Designing a nanobody against a Haloferula thioester hydrolase

The target is a YbgC/YbaW family acyl-CoA thioester hydrolase from Haloferula, or possibly one domain of it. Its binding site is largely helical, bordered by loops and a little strand.

Target sequence: MNTPAIEIQHLVEFHETDMAGIVHFSNFFRYMEKCEHALARQLDPTGTHFSPESESLWPRVHASCDFHSPARFGDILIIRQFVTRIGDRSITYRFEIQEKAHLCMVATGQLVLAHAKKVHGVLQPQPLPDAIRSLLEPLRIDH

The binder is a 113-residue nanobody (VHH), which starts as: EVQLVESGGGVVQPGGSLRLSCVASRIDLRLYVIAWYRQTPGNQRDWLATILVDGRTGYADSVKGRFTVSRDNAKNTVYLQMNSLRPEDTALYYCRDLTKTYWGQGTLVTVSS

Computed backbone of the complex, before any changes:
């Protein structure tokens, strides 16, 4: 069992659910991003390396989610994030989303972020900044 | 004012070992992400190792298996244990606070026969 880079909890609110009281599938991408931002704040509280105001930009180049069981209004979700790959120009995160009371797997997901900088108004791919690699490498898991 | 001070550098033969120390004034290093870097003349500083607040560690491929970063809570010190040293390890070694991006002054390591 691999140790997650971060674990957070999320209380499902009414506006996140559909008419059947089940979380609309699109919100799982928001839950993954919430967890990603929590990790970024933990690693980089001053915002030097991950800040939206920095020259570095982090467009998503892939996002996916598999749905295993429903989550409902009032459920507490345990969201776990893993660093599964640190590439030359990209980072791959894996997510596990579990319902707290019964420990059932609700969803699993993946995000791939690319490093880019804006050059003359156009995003250009760039190697990962050294500081970003140095912050993430301790968190990287093996297969 | 926070200052990071490296020590433990020196001259060592190939295959030898050294332990570098990083001490900070007026802060508890347990609360900070600390990384080690090195620099040769005319080059950028290269990342070597990181120790996170929760104690997890990561290493650059060039030093993995030879270098170990650790923290001694009783002494408020972060160490870099360097084993199996090679001539290409000759460099000025820095500790860096990645949390607030402070740098130390550096300590020189020379590996030569």
């Amino acid at each position: 069992m691999n140790t997650p880079a971060i674990e957070i909890q999320h209380l499902v609110e009414f506006h996140e659910t559909d008419m059947a009281g089940i979380v609309h599938f699109s919100n799982f991408f928001r839950y993954m991003e919430k967890c990603e931002h929590a990790l970024a704040r933990q690693l980089d509280p001053t915002g030097t390396h991950f800040s939206p105001e920095s020259e570095s930009l982090w467009p998503r180049v892939h996002a996916s989610c598999d749905f295993h069981s429903p989550a409902r209004f009032g459920d507490i979700l345990i969201i776990r994030q893993f660093v599964t790959r640190i590439g030359d120009r990209s980072i791959t995160y894996r997510f596990e989303i579990q319902e707290k009371a019964h420990l059932c797997m609700v969803a699993t997901g993946q995000l791939v972020l690319a490093h880019a900088k804006k050059v003359h108004g156009v995003l250009q791919p760039q190697p990962l900044p050294d500081a970003i690699r140095s912050l993430l490498e301790p968190l990287r898991i093996d297969h | 004012e926070v200052q990071l001070v490296e020590s433990g550098g020196g001259v060592v033969q190939p295959g030898g070992s050294l332990r570098l120390s990083c001490v900070a004034s007026r802060i508890d290093l347990r609360l900070y992400v600390i990384a080690w870097y090195r620099q040769t003349p005319g080059n950028q500083r290269d990342w070597l190792a990181t120790i996170l607040v929760d104690g997890r560690t990561g290493y650059a491929d060039s030093v993995k298996g030879r270098f170990t970063v650790s923290r001694d809570n009783a002494k408020n010190t972060v160490y870099l244990q360097m084993n199996s040293l090679r001539p290409e390890d000759t460099a000025l070694y820095y500790c860096r606070d990645l949390t607030k991006t402070y740098w130390g002054q550096g300590t020189l390591v020379t590996v030569s026969s």

Every structure and binding change described here is a model's prediction, not an experimental observation. Numbering runs sequentially along each chain rather than by an antibody scheme. Target residues are always marked as such, and all others are the binder's.

At the start, CDR2 residues T50, L52 and R56 meet the helical stretch around target S134, P138 and L139. In CDR3, L98 rests on target L135, while T99 and T101 meet the loop bearing target P45, T46 and T48. Framework Y37 hydrogen-bonds to target D130, and W47 lies against target S134 and E137. Each variant is made from, and compared with, the best design so far, called the current lead.

1. Problem: Is predicted binding preserved with L98→I and T99→S? Solution: No, it is reduced, and the starting design remains the lead. In CDR3, I98 still rests on target L135. S99, however, only grazes the target loop, losing threonine's packing on target P45 and its backbone hydrogen bond to target T46. T101 also leaves target T48. The missing threonine methyl may loosen this edge, although the isoleucine could share the blame.

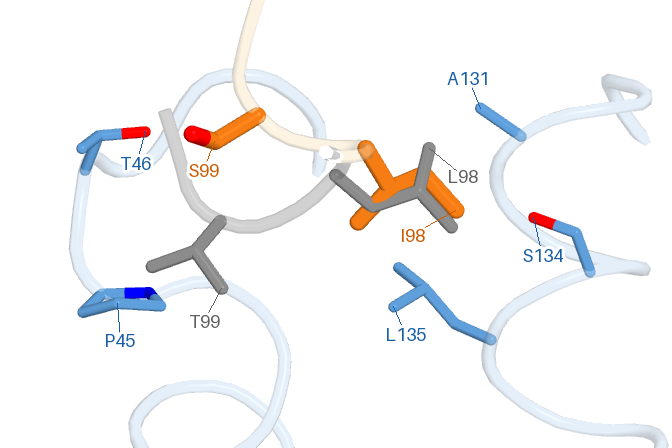
L98→I and T99→S near target P45, T46 and L135, with old side chains in gray, new ones in orange and target residues in blue. Only one of the repeated predictions is pictured each time, with dashes for its possible hydrogen bonds; the discussion ignores those that don't recur across predictions.

2. Problem: Is the target expected to be bound less tightly after T50→D and T57→G? Solution: Yes, far less tightly, and the model cannot place the binder reliably. In CDR2, T50 hydrogen-bonds to the backbone of target S134 and packs against it and target P138, which T57 only brushes. Aspartate may be costly to bury there, and glycine may slacken the loop. The lead stands.

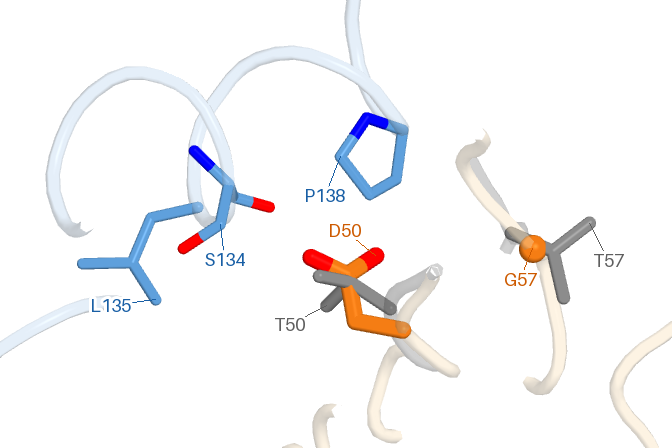
T50→D and T57→G, overlaid on the earlier design's pose, with target S134, L135 and P138.

3. Problem: How should the variant with L52→N and R96→K rank against the current lead in predicted binding? Solution: Far below it, with no dependable docking, so it is dropped. L52 in CDR2 nestles among target L43, P138 and L139, a nonpolar patch that probably suits an amide poorly. R96 in CDR3 has only glancing contact with target H49 and A131, but its share of the loss is unknown.

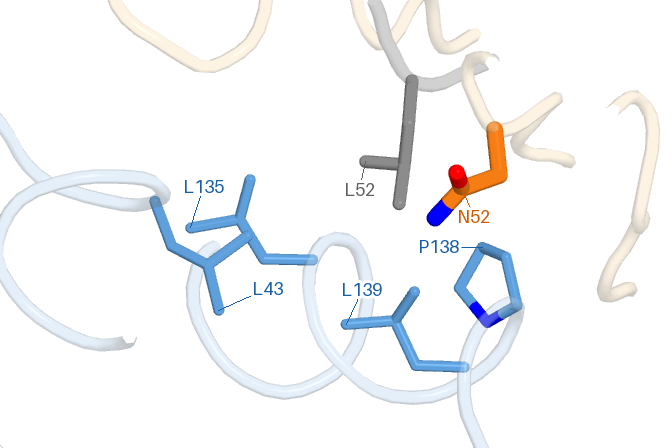
L52→N beside target L43, L135, P138 and L139.

4. Problem: Good or bad for modelled binding: L52→Y? Solution: Very bad, and the lead is kept. This replacement alone turns leucine's fit against target L43, P138 and L139 into an uncertain binding arrangement. Tyrosine offers plenty of nonpolar surface, but its long, rigid ring and hydroxyl probably cannot fit where the leucine does.

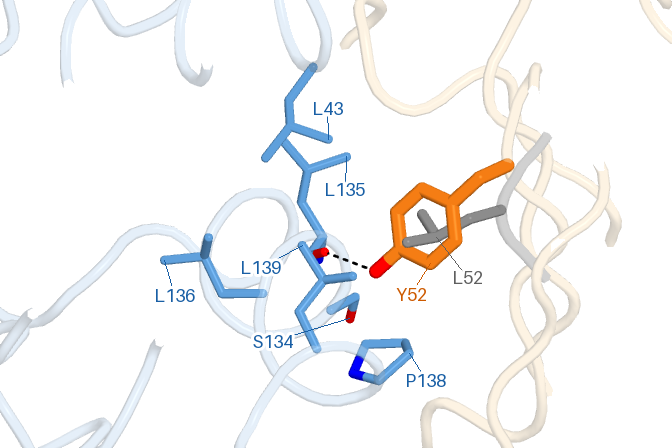
L52→Y among target L43, S134, L135, P138 and L139.

5. Problem: Does predicted binding survive L52→M and R56→Q? Solution: No, it falls sharply, and no convincing complex emerges. In the lead, which stays, R56 hydrogen-bonds to the backbone of target P4 and A5 and lies against target L139. Glutamine is shorter and uncharged, while methionine trades leucine's branch for a flexible chain. Either change could undermine CDR2's hold.

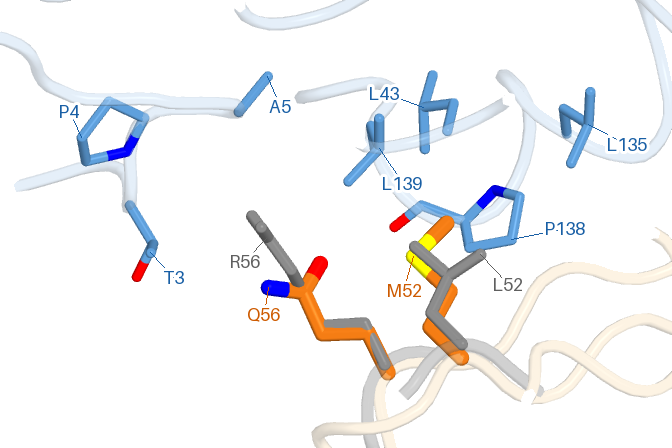
L52→M and R56→Q, superimposed on the earlier pose, with target P4, A5, L43, P138 and L139.

6. Problem: Will modelled binding be weaker after L52→V and R56→K? Solution: Yes, much weaker, with the binder's position unresolved, so neither is kept. Valine has less reach than leucine toward target L43 and L139. Lysine retains the charge but lacks arginine's spread of hydrogen-bond donors for the target backbone. Keeping the same chemical classes is not enough for this pair.

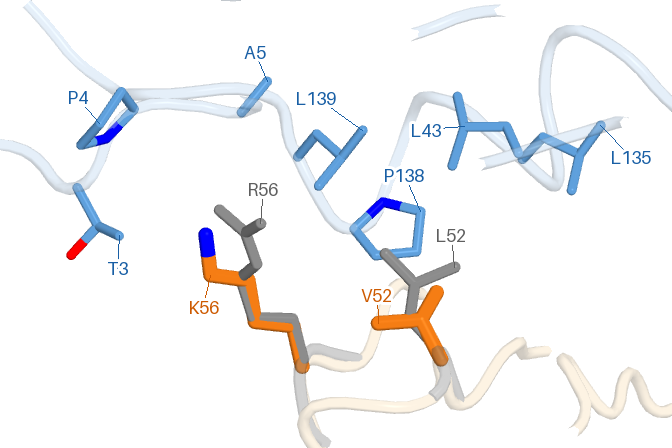
L52→V and R56→K, set on the earlier pose, with target P4, A5, L43, P138 and L139.

7. Problem: Where does predicted binding put the variant with L52→V and T57→L? Solution: Far below the current lead, with no trustworthy placement. Valine shortens a side chain that fills the target's nonpolar patch, while leucine adds bulk where threonine only skims target P138. Extra hydrophobic surface at position 57 apparently cannot compensate, and may do harm itself. The lead is unchanged.

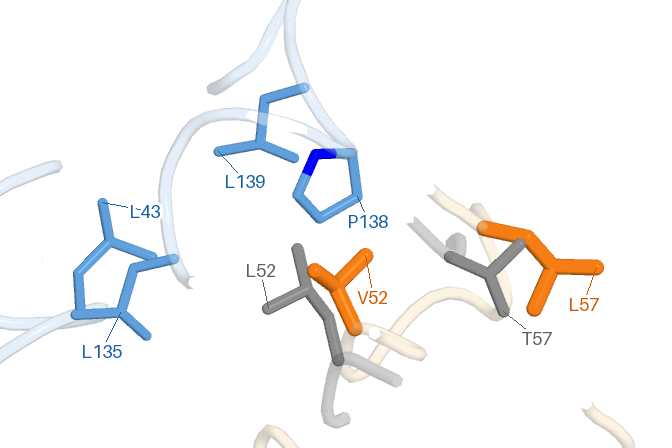
L52→V and T57→L near target L43, L135, P138 and L139.

8. Problem: Good or bad for computed binding: T50→Q with T101→G? Solution: Very bad; the model settles on no clear complex, and the lead stays. Glutamine can donate hydrogen bonds but may be too long for threonine's close approach to target S134. Glycine removes the CDR3 side chain that rests on target T48. Their effects cannot be separated.

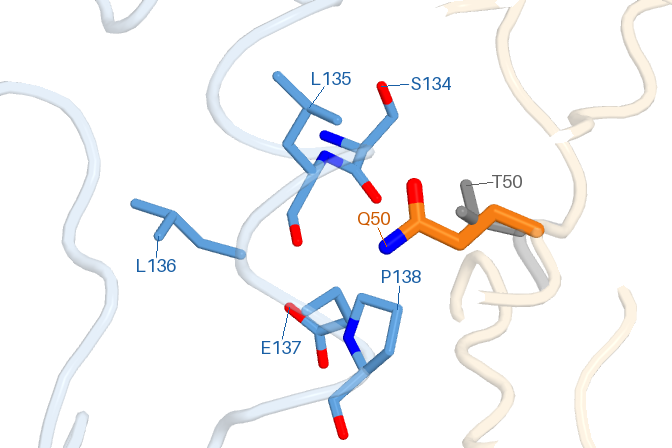
T50→Q, laid onto the earlier pose, with target S134, L135, E137 and P138.

9. Problem: Is predicted binding maintained with T50→Q and R56→S? Solution: No, it is greatly reduced, and how the binder sits becomes uncertain. The lead uses both positions to hydrogen-bond to target backbone. Glutamine may crowd target S134 and P138, while serine is probably too short to reach target P4 and A5. Both are discarded.

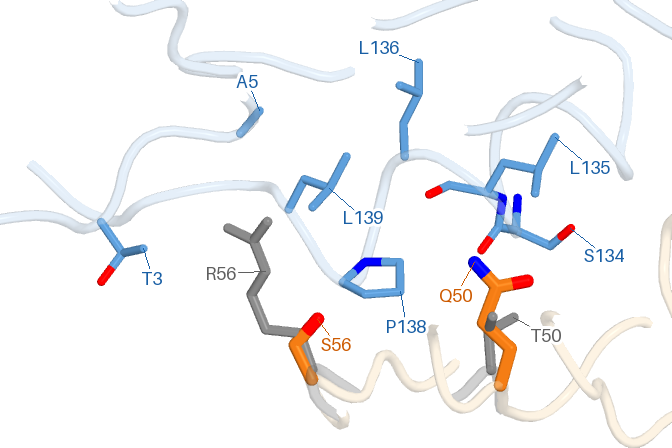
T50→Q and R56→S, placed on the earlier pose, with target A5, S134, P138 and L139.

10. Problem: Is the target predicted to be bound less tightly after L29→V and I34→S? Solution: No, more tightly, and this variant becomes the current lead. Neither CDR1 position touches the target consistently, before or after, so contacts do not explain the gain. The smaller side chains might alter how the binding loops settle, but neither replacement can be credited alone.

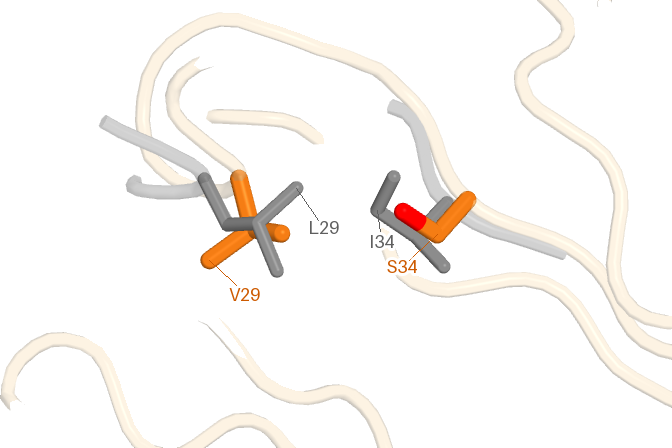
L29→V and I34→S, with no target residue near enough to be drawn.

11. Problem: How should the variant with T50→A and L52→V rank in modelled binding? Solution: Below the current lead, which stays. A50 still packs on target S134 and P138 but has no hydroxyl for the backbone hydrogen bond. V52 keeps target P138 and loses target L43 and L139. Y37 switches its hydrogen bond from target D130 to target S134, and W47 gains contacts with target R133 and S134. Meanwhile R56 loses its bond to target A5, and T99 leaves target P45. Valine can thus appear in a docked complex, but the smaller pair seems to shift the binder into a poorer fit.

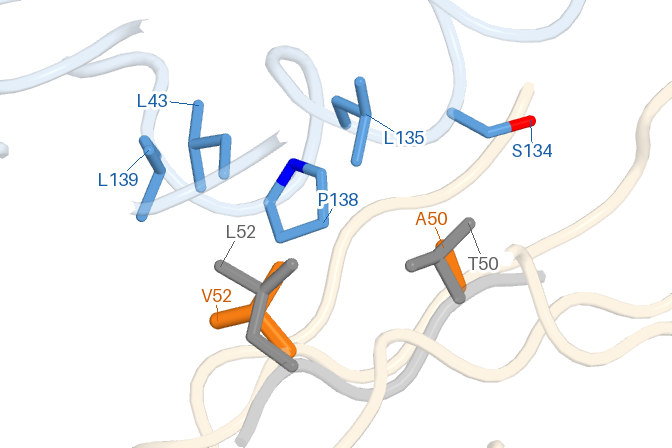
T50→A and L52→V with target L43, S134, P138 and L139.

12. Problem: Good or bad for predicted binding: V33→M with G58→F? Solution: Very bad, leaving no credible docking, so the lead holds. V33 in CDR1 packs on target L135, and G58 in CDR2 lies just within reach of target E137 and P138. Both replacements add bulk close to the target, and either could keep the surfaces from closing together.

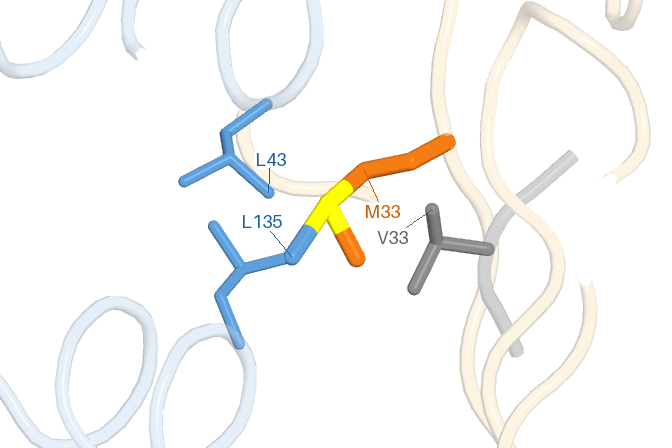
V33→M beside target L43 and L135.

13. Problem: Is computed binding preserved with T101→H? Solution: No, it is reduced, and the lead is retained. In this lead, T101 only brushes target T48 and H49, and histidine makes similarly faint contact with target T46 and T48. The losses lie elsewhere: L52 leaves target L43, T99 leaves target P45, and L98 loses a backbone hydrogen bond to target H49. The ring may nudge CDR3 out of position.

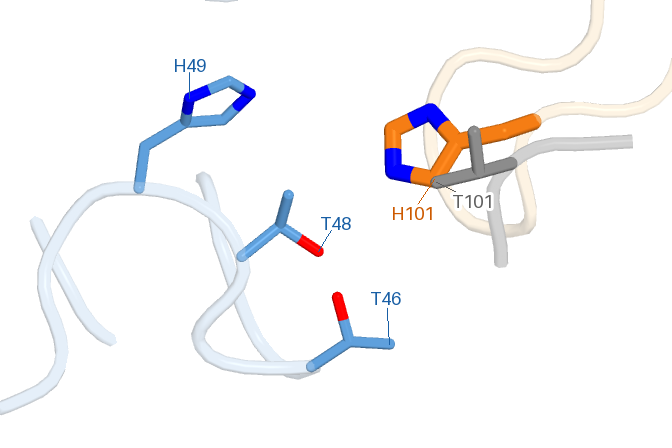
T101→H near target T46, T48 and H49.

14. Problem: Is looser binding expected after T101→D? Solution: No, tighter, and this becomes the current lead. Aspartate packs on target H49, which threonine hardly reaches. R96 also gains a salt bridge with target D130, Y37 a hydrogen bond to target S134, and L98 packing on target A131. A short acidic side chain may suit the neighbouring target histidine and help seat CDR3, spreading the benefit beyond its own contact.

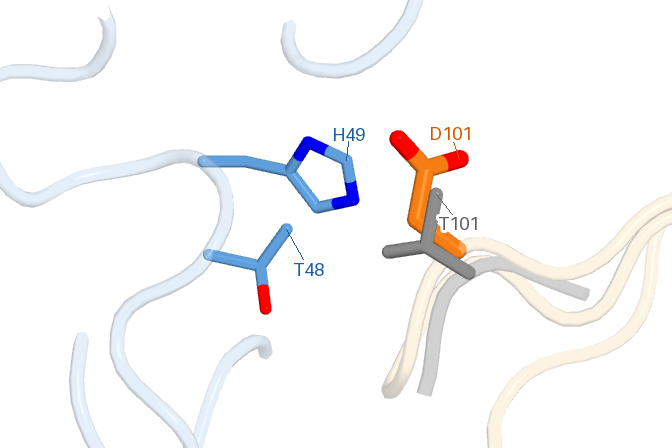
T101→D next to target T48 and H49.

15. Problem: How should the variant with V33→S and K100→R rank in predicted binding? Solution: Above the current lead, which it replaces. Serine keeps only a trace of valine's contact with target L135. In CDR3, arginine gives up lysine's packing on target T46 and finds no lasting partner. L52, however, now packs on target L135. A smaller residue 33 may make room for this, though either replacement could be responsible for the gain.

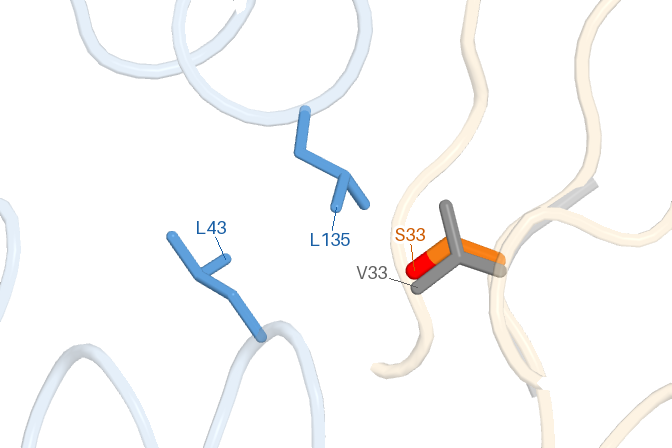
V33→S near target L43 and L135.

16. Problem: Good or bad for modelled binding: T57→N? Solution: Neither; it is about level, and the lead keeps T57. Threonine and asparagine both just graze target P138. Exchanging one small polar side chain for another at this fringe position appears to cost little and add little.

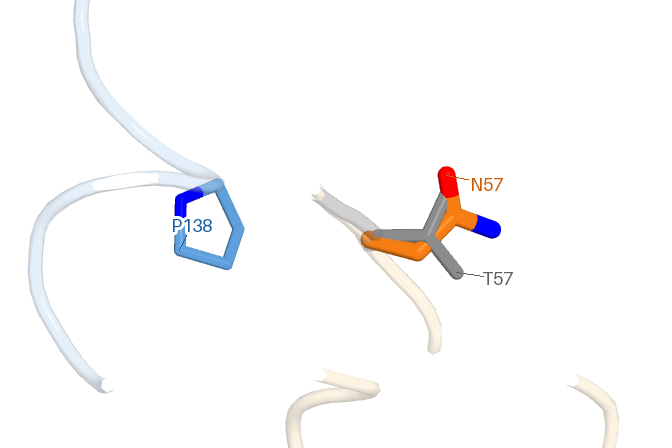
T57→N beside target P138.

17. Problem: Is predicted binding preserved with R56→S? Solution: No, it is greatly reduced, and the lead stays. Arginine hydrogen-bonds to the backbone of target P4 and A5 and packs on target A5 and L139. Serine loses all of this, merely brushing target P138, and L98 loses its backbone bond to target H49. This lone replacement suggests that arginine's reach and donor groups anchor this side of the interface.

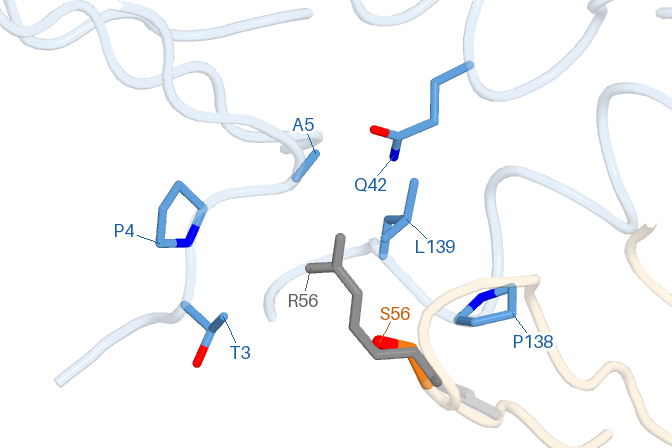
R56→S with target P4, A5, P138 and L139.

The best design overall is variant 15, carrying L29→V, V33→S, I34→S, K100→R and T101→D. Its predicted binding is far better than the starting design's, and its interface is modelled with confidence.

Final sequence: EVQLVESGGGVVQPGGSLRLSCVASRIDVRLYSSAWYRQTPGNQRDWLATILVDGRTGYADSVKGRFTVSRDNAKNTVYLQMNSLRPEDTALYYCRDLTRDYWGQGTLVTVSS

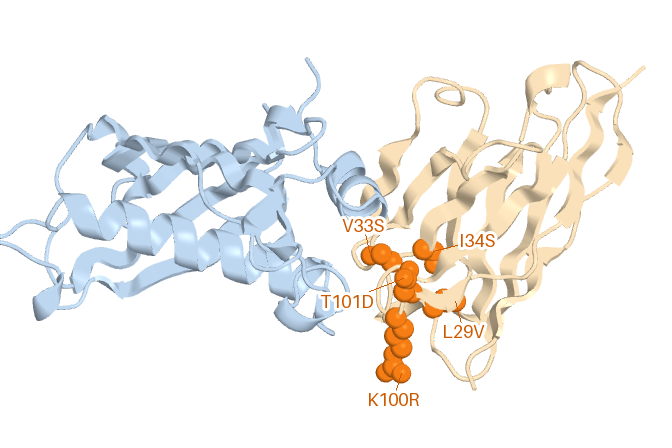
The whole final complex, with the target pale blue, the binder pale orange and side chains that differ from the start as orange spheres.

Against this target, the predictions favor a closely fitted CDR2: leucine at 52 for the nonpolar patch of target L43, L135, P138 and L139, and arginine at 56 to reach the backbone of target P4 and A5. A small hydrogen-bond donor, threonine, appears to suit position 50 beside target S134, though it is only ever replaced alongside another residue.

In CDR3, they favor aspartate at 101 against target H49, accompanied by a salt bridge from R96 to target D130. L98 supplies nonpolar packing on the target helix, and T99 holds the target loop around P45. Framework Y37 and W47 add aromatic surface and, through Y37, hydrogen bonds, but neither is varied. The smaller residues at 29, 33 and 34, and arginine at 100, are supported only in their tested pairs.

The clearest things to avoid are tyrosine at 52, serine at 56 and histidine at 101, each predicted to weaken binding on its own. Paired replacements also caution against other changes at 50, 52 and 56, even conservative ones, and against adding bulk at 33 and 58 together.